A tryptophan in a loop of PxpB, a 5-oxoprolinase subunit from Bacillaceae, was the landmark of this binding site. The surrounding surface offered aromatic side chains on strands, several prolines and a charged loop. The binder was a helical minibinder of 73 residues, and each variant was compared with the best design up to that point, the current lead. All structures and changes in binding described here were predicted, not measured.

Target sequence: MCVEIVPLGDSAITITFGNKIDEGIHQQIHQFLHVFRLHKVVGVFECVPAYTSISIFYDPAIITYSQLEKKVVSIYKSAMETPQIESYVYRIPVYYGGETGPDLRFIAQYNNISEQEVINNHANKEYLIHMIGFVAGFPYLGGLSHKISAPRLDKPRPKIAAGSVGIGGSQTGIYPAEVPSGWRIIGITPLRLFDSENENPSLLSAGNYVTFLPVDYEEFLTIKERIAVKKYEILSYKKGASGHECY

Starting binder sequence: QEYYEFTREEKESLVRLAYEQMGGNAEGFFAFADMYGLLQEEPYKEIIRKVFDGELTEEEIREYAAEFIRKYQ

A model of the two together, with the target as the first chain:
């Protein structure tokens, strides 16, 4: 069996799928989690995925570690024999630069390329959503092009707007709220990625992908207005359809 | 030039919230800390880099997270 299963304290179990951040391992985690949740195992009250593992929290008065472990093994085998669930790519509109993207020039200068080349390299990829960040449903994205990587800030910026798009090292991400930031900020999305008033507060799910769609300021304002009146639908397409992505 | 410095109380609150929300997931804790700029001093800045560059084992990541969380509990 390709996973390691160990206790986590007295009332949780950890399933480790690998030892490095990897797209294939991530897909296995989401495949397993999808199938596991369908079984609605009595006594389990939470499943928490990570980069290489899943932690399952249970009530030991209802189900024992040994009983849960046996179910986990059975479900893992079933999940790995089932065709991979399809992932979707969500198109996130981003206004790059300006007052809401103050570090775009720095990224360009640091990498000896133009600001437009930074935008093109950032937007011309599909980024796997590694996690939604639980403090606000915060997508943490991997796979940033080496051509546009840049060091983090030495000290965090005190307030950046909700929807800010950042680069930190070889990673990119979207800030869900007005918060401090240790990353370089290159733009902003008008999307409300994490709405705390809904039963599903995250607009995006881990296991899916993001691609960025550059928009000018007029388009940004138009989309923002449509969102405010609940008339905007995020564009998406299926990941992995043949050798060419829809453009 | 305006710099933001987290107070100890802010760090304690954010660390507790992150750890509780992540269900004890050390990698998720460091992802949170990284983006918010929570741990911008050494040795934590280097630890965060190593986590996301794949230079640490899962056990090492858990040990570092536990050490840091104990500091702020």
């Amino acid at each position: 069996m390709c996973v390691e299963i160990v206790p986590l304290g007295d009332s949780a179990i950890t399933i480790t799928f690998g030892n490095k951040i990897d797209e294939g391992i991530h897909q296995q985690i989401h495949q397993f989690l999808h199938v596991f949740r369908l079984h609605k195992v009595v006594g389990v009250f939470e499943c928490v995925p990570a980069y290489t593992s899943i932690s399952i929290f249970y009530d030991p008065a209802i189900i024992t570690y040994s009983q849960l472990e046996k179910k986990v093994v059975s479900i893992y085998k079933s999940a790995m024999e089932t065709p991979q669930i399809e992932s979707y790519v969500y198109r996130i509109p981003v206004y790059y630069g300006g007052e809401t993207g103050p570090d775009l020039r720095f990224i360009a200068q640091y990498n000896n390329i133009s600001e437009q080349e930074v935008i093109n390299n950032h937007a011309n990829k599909e980024y796997l959503i590694h996690m939604i960040g639980f403090v606000a449903g915060f997508p943490y994205l991997g796979g940033l092009s080496h051509k546009i990587s840049a060091p983090r800030l030495d000290k965090p910026r005190p307030k950046i707007a909700a929807g800010s798009v950042g680069i930190g090292g070889s990673q990119t991400g979207i800030y869900p709220a007005e918060v401090p930031s240790g990353w370089r900020i290159i733009g902003i999305t008008p999307l409300r990625l994490f709405d705390s008033e809904n039963e599903n507060p995250s607009l995006l799910s881990a296991g899916n992908y993001v691609t960025f769609l550059p928009v000018d300021y007029e388009e940004f304002l138009t989309i923002k207005e449509r969102i405010a009146v609940k008339k905007y639908e995020i564009l998406s397409y299926k990941k992995g359809a043949s050798g060419h992505e829809c453009y | 030039q305006e710099y933001y410095e987290f107070t100890r109380e802010e760090k304690e609150s954010l660390v507790r919230l992150a750890y509780e929300q992540m269900g004890g997931n050390a990698e998720g804790f460091f992802a949170f800390a990284d983006m918010y700029g929570l741990l911008q001093e050494e040795p934590y800045k280097e630890i965060i880099r190593k986590v996301f560059d794949g230079e640490l084992t899962e056990e090492e990541i858990r040990e570092y997270a536990a050490e840091f969380i104990r500091k702020y509990q």

## Design 1: L17→I/Y36→W

In the starting binder, L17 on helix 1 had no persistent contact with the target, while Y36 on helix 2 rested against target F138 and V179. In the prediction, L17→I/Y36→W seemed not to matter for binding, so the starting design remained the lead.

I17 also made no lasting contact. W36 kept both partners and reached target P180, which suggests that this patch had room for a larger ring but little to offer in return.

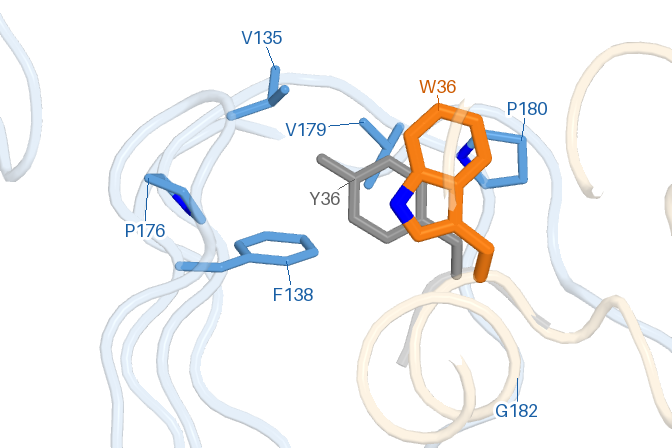
Y36→W, with the old side chain in gray, the new one in orange and target V135, F138, P176, V179, P180 and G182 in blue. Throughout, dashed lines are the polar contacts of just the one model drawn; the text goes by what most predictions agree on, which may be fewer bonds.

## Design 2: N25→I

Binder N25, in the loop before helix 2, hydrogen-bonded to the backbone of target P49 and lay against A50. With N25→I, the binder was predicted to be far looser than the current lead.

No reliable bound arrangement emerged. Isoleucine has no side-chain amide to continue that hydrogen bond, and its branched shape may also have suited the loop poorly.

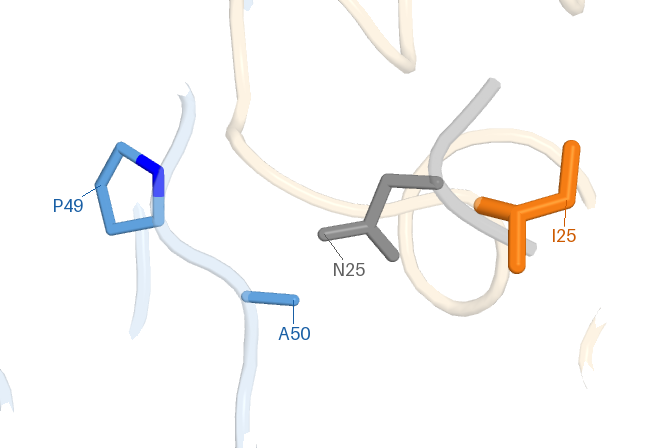
N25→I, superimposed on the lead's pose beside target P49 and A50.

## Design 3: A31→Q

The methyl group of binder A31, on helix 2, sat against target Y140. Going by the prediction, A31→Q probably impaired binding, and it was dropped.

The variant could not be placed with confidence. One possibility is that a flexible, polar amide paid the cost of shedding water beside an aromatic surface without finding suitable partners.

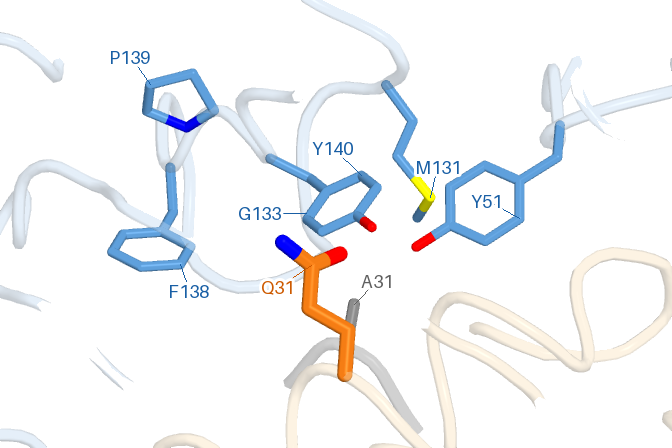
A31→Q among target Y51, M131, G133, F138, P139 and Y140.

## Design 4: F32→D

The next residue on helix 2, F32, had no consistent target contact in the starting design. With F32→D, affinity was expected to decrease, and the lead stood.

The modelled complex was too uncertain to read. Aspartate put a charge near a hydrophobic surface and is also a poor helix former, so it may have unsettled this part of the binder without removing any direct contact.

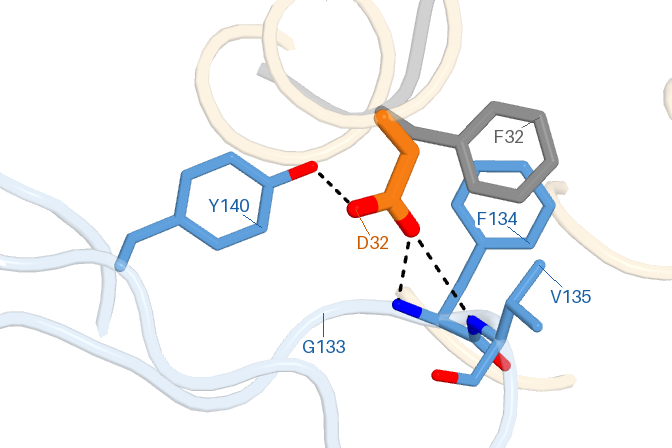
F32→D near target G133, F134, V135 and Y140.

## Design 5: E2→Y

E2, in the binder's N-terminal loop, only grazed target P158. In terms of predicted binding, E2→Y made the binder inferior to the current lead.

There was no dependable pose for the variant, and the faint original contact did not explain the loss.

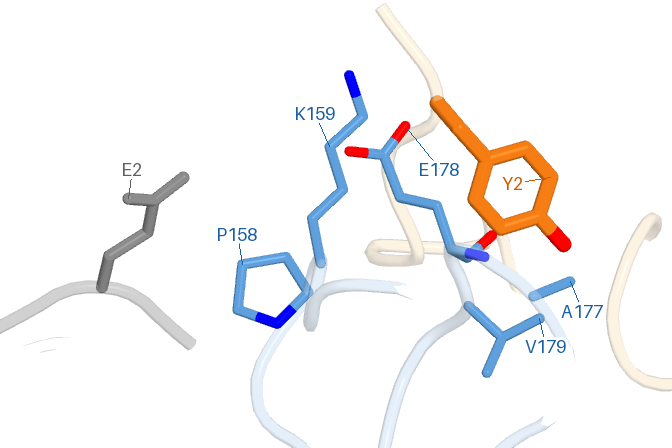
E2→Y, overlaid on the lead's pose near target P158, K159, A177, E178 and V179.

## Design 6: D34→F/Q40→S

Binder D34 on helix 2 lay against target R152 and W183, forming a salt bridge with the arginine and a hydrogen bond with the tryptophan. Binder Q40, in the following loop, hydrogen-bonded to the backbone of target L153. D34→F/Q40→S seemed to hurt predicted binding badly, and neither substitution was kept.

No convincing complex was obtained. Phenylalanine can replace neither polar interaction of the carboxylate, and serine may have been too short to reach L153. Either loss could have contributed.

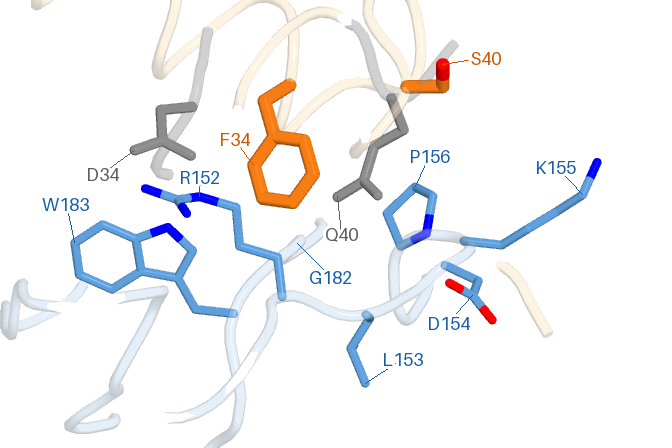
D34→F/Q40→S, placed on the lead's pose with target R152, L153, D154, K155, P156, G182 and W183.

## Design 7: G28→A

Binder G28, early in helix 2, brushed target M131. The G28→A variant was computed as likely looser than the current lead, so glycine stayed.

Its position on the target was unresolved. Alanine normally stabilizes a helix relative to glycine, so a plausible explanation is that even a methyl group crowded this close approach.

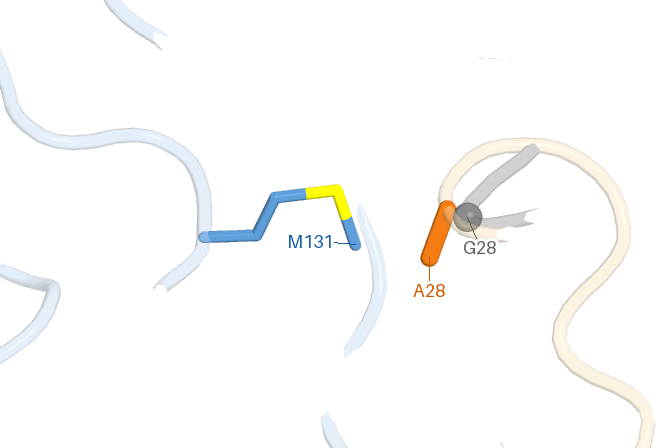
G28→A, superimposed on the lead's pose next to target M131.

## Design 8: E2→K/A18→K/D34→F/D53→L

Binder E2 and D53 (helix 3) made only glancing contact with target P158 and S170, respectively, and A18 on helix 1 had no regular partner. D34 held target R152 and W183. According to the prediction, this combination probably impaired binding severely, and it was discarded.

Again the pose was unreliable. Sharing D34→F with design 6 made the missing carboxylate the natural suspect, although the other substitutions, which all made the binder's net charge more positive, could not be cleared.

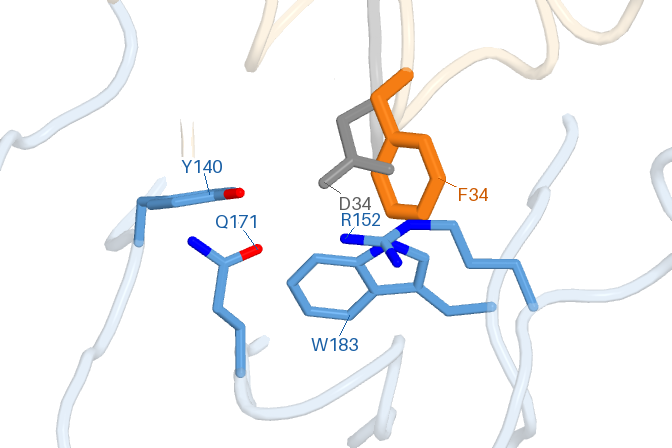
D34→F, overlaid on the lead's pose with target Y140, R152, Q171 and W183.

## Design 9: F6→L/A31→Y

F6, in the binder's N-terminal loop, leaned on target P156 and P180, while A31 touched target Y140. With F6→L/A31→Y, affinity was predicted to increase greatly, and this design became the current lead.

L6 retained both prolines. Y31 stayed against Y140, extended to W183 and hydrogen-bonded to the backbone of target T172. The binder shifted, bringing its L14 onto target V179 and its E58 into a hydrogen bond with the T52 backbone. Binder M35 left target Y140, and binder F52 left target Y51.

Tyrosine offers a rigid ring for aromatic neighbors and a hydroxyl for the backbone beyond, a combination glutamine lacked. That made it the more plausible contributor, though it was never tested alone.

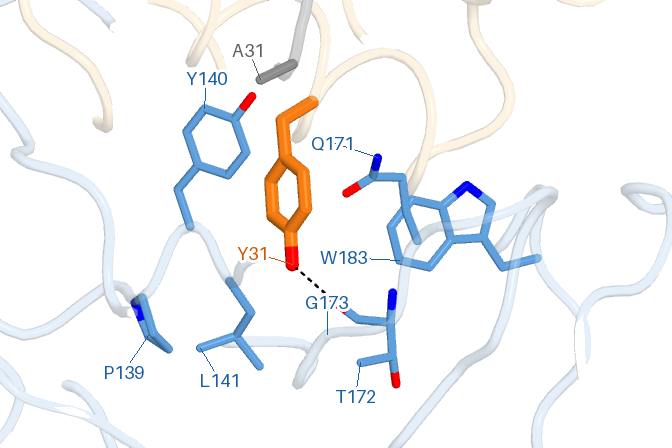
A31→Y with target P139, Y140, L141, Q171, T172, G173 and W183.

## Design 10: G23→Y/V51→A

Binder G23, in the loop after helix 1, skimmed target F134, and binder V51 on helix 3 lightly touched target I21 and Y51. For modelled binding, G23→Y/V51→A was far inferior to the current lead and was set aside.

Y23 settled against F134, while A51 just reached target N19. The pose moved, and although binder Q21 and E27 gained hydrogen bonds to the target backbone, Y31 lost both T172 and W183, and L14 lost V179. The new arrangement may have come at the expense of a better fit along helix 2.

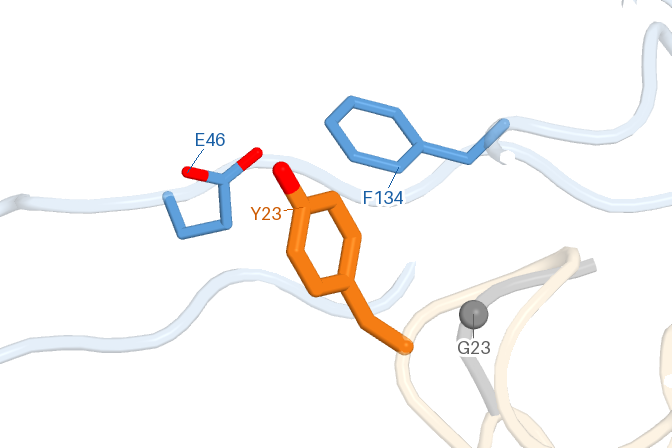
G23→Y beside target E46 and F134.

## Design 11: E2→D/L6→F/M22→S/F32→L

In the current lead, binder E2 had no stable contact, L6 lay on target P156 and P180, M22 on helix 1 met target I132, and F32 now met target F138. Together, the substitutions seemed to help predicted binding, and all were carried into the new lead.

D2 remained free, and the restored F6 covered the same prolines. S22 only grazed target I132 and G133, L32 only grazed P176, and binder L14 lost V179. These thinner contacts did not explain the gain, and no single substitution could be credited.

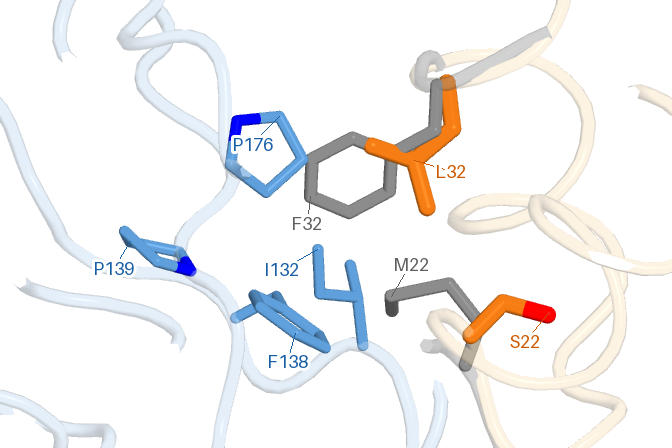
M22→S/F32→L with target I132, F138, P139 and P176.

## Design 12: Y3→R

Y3, in the binder's N-terminal loop, had marginal contact with target K155. With Y3→R, the binder was predicted to be about on par with the current lead, which kept its place.

R3 lay more fully against K155. Any benefit from closer packing may have been offset by bringing two positive charges together.

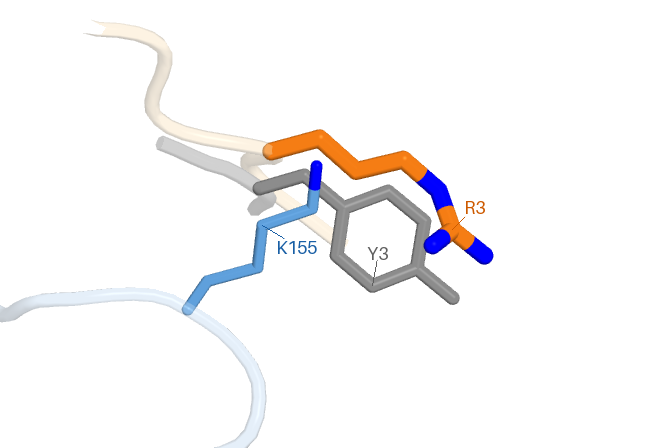
Y3→R next to target K155.

## Design 13: M35→F

Binder M35 on helix 2 nestled against target G173, Y175 and W183, while its backbone hydrogen-bonded to Y175 and to the backbone of G182. As modelled, M35→F probably impaired binding, so methionine was retained.

F35 touched F138, Y175 and W183 and kept the Y175 hydrogen bond, but lost the one to G182. The binder shifted, gaining hydrogen bonds through Q21 and N25, while Y31 lost its T172 bond and both Y31 and D34 lost packing against W183. The rigid ring presumably fitted less well than a flexible methionine.

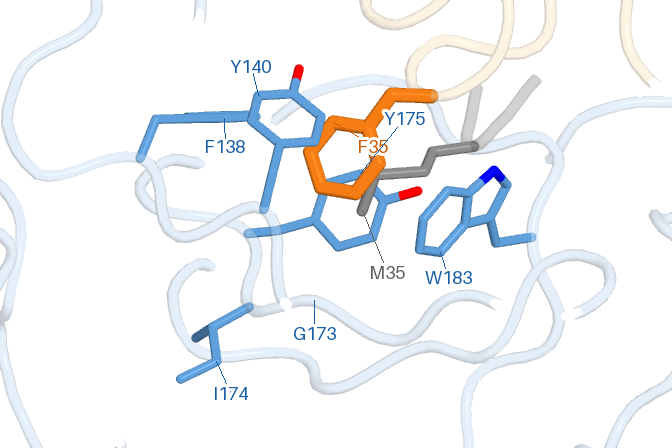
M35→F among target F138, Y140, G173, I174, Y175 and W183.

## Design 14: Y4→I/E27→Y/D34→Q/G54→T

Binder loop residues Y4 and G54 respectively rested on target P158 and brushed K20. On helix 2, E27 lay against target Y51, and D34 still held R152 and W183. With these substitutions, affinity was expected to fall sharply, and none was kept.

No trustworthy pose was available. Glutamine can form hydrogen bonds but not a salt bridge, so the result was consistent with a need for negative charge at position 34, without separating that from the other changes.

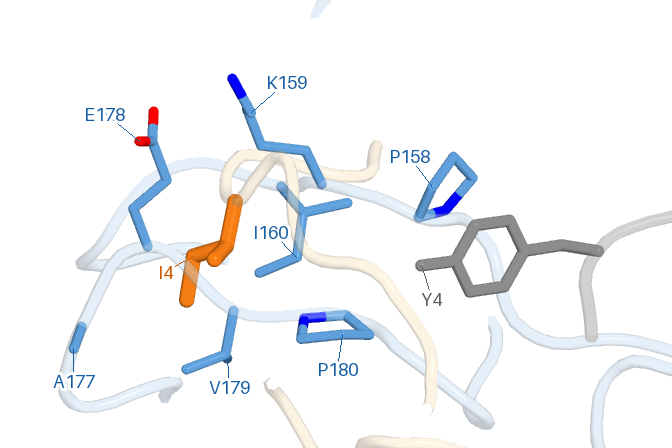
Y4→I, placed on the lead's pose near target P158, K159, I160, A177, E178, V179 and P180.

## Design 15: L32→F

Binder L32, inherited from design 11, made only slight contact with target P176. In terms of predicted binding, L32→F made the binder superior to the current lead, which it replaced.

The restored phenylalanine packed against target M131, G133, F138 and Y140. Helix 1 also engaged further, with L17 on target V135 and Q21 touching G133 and forming a backbone hydrogen bond with F134, although binder Y36 lost Y175 and P176. The broad ring apparently filled a hydrophobic patch that leucine could not. This single substitution also suggested that design 11 had advanced despite F32→L.

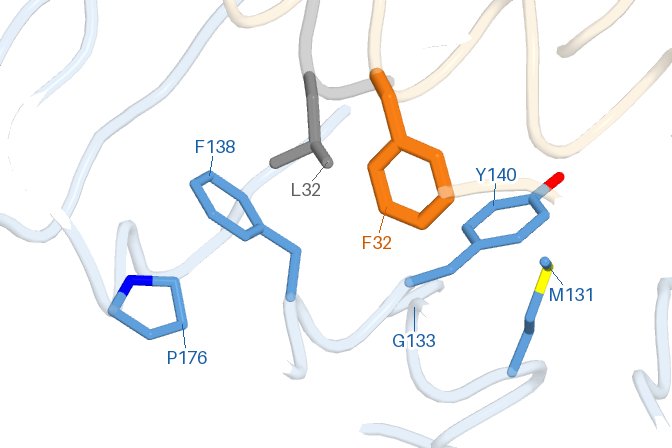
L32→F with target M131, G133, F138, Y140 and P176.

## Design 16: G23→N/M35→F

Binder G23 now skirted target F57 and M131. M35 sat against target F138, G173, Y175 and W183, with its backbone bonds to Y175 and G182 intact. G23→N/M35→F seemed to hurt computed binding greatly, leaving the lead unchanged.

N23 hydrogen-bonded to target E46 and touched F134. F35 added I174 to its neighbors but again lost the G182 bond. Binder N25 and E27 gained hydrogen bonds to the target backbone, whereas Q21 lost its bond to A136, E58 its bond to T52, and D34 its packing on W183. The echo of design 13 suggested a poor fit for F35, and replacing the flexible loop glycine may have added to the cost.

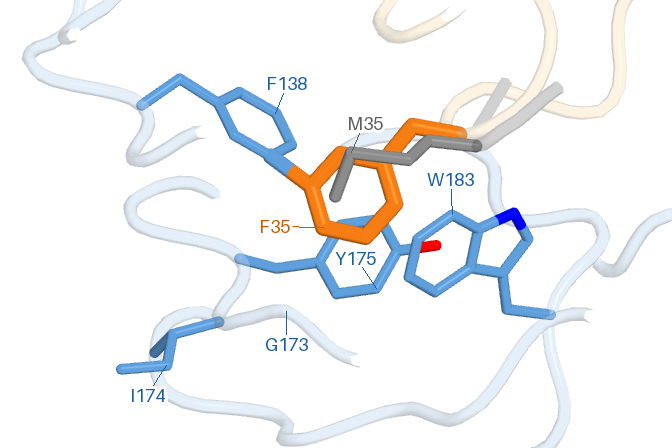
M35→F with target F138, G173, I174, Y175 and W183.

## The overall lead and the target's preferences

Design 15 ranked best overall, with predicted binding far better than the start and a confidently modelled interface. Because positions 6 and 32 had returned to phenylalanine, its net changes were E2→D/M22→S/A31→Y.

Final binder sequence: QDYYEFTREEKESLVRLAYEQSGGNAEGFFYFADMYGLLQEEPYKEIIRKVFDGELTEEEIREYAAEFIRKYQ

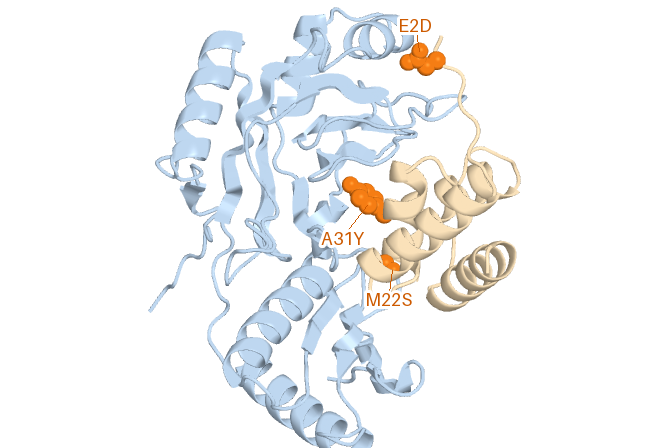
The whole final complex, with the target in pale blue, the binder in pale orange and side chains that differ from the start as orange spheres.

The predictions favored an interface carried by binder helix 2. Tyrosine at 31 packed against target Y140 and W183 and hydrogen-bonded to the backbones of P139, L141 and T172. Phenylalanine at 32 covered the patch around M131 and F138, aspartate at 34 paired with R152 and W183, and methionine at 35 fitted beside Y175 while preserving the backbone bond to G182. Single substitutions supported F32 and M35 directly, whereas the case for Y31 and D34 rested on combined changes and contacts.

Around that core, the best model used an aromatic residue at binder position 36 against target F138 and V179, and glutamine at 21 along the target backbone from F134 to G137. Binder F6 covered target P156 and P180, and binder F52 met target Y51, Y140 and Q171. The acidic binder residues E5 and E58 engaged target K155 and the T52 and S53 pair, respectively.

The predictions argued against isoleucine at binder position 25, alanine at 28, glutamine at 31, aspartate or leucine at 32, phenylalanine at 35 and, for unclear reasons, tyrosine at 2. Every combination that replaced G23 or D34 also ranked far lower. Above all, they favored keeping helix 2 seated against target W183, since designs that loosened that fit were predicted to bind worse even when they gained contacts elsewhere.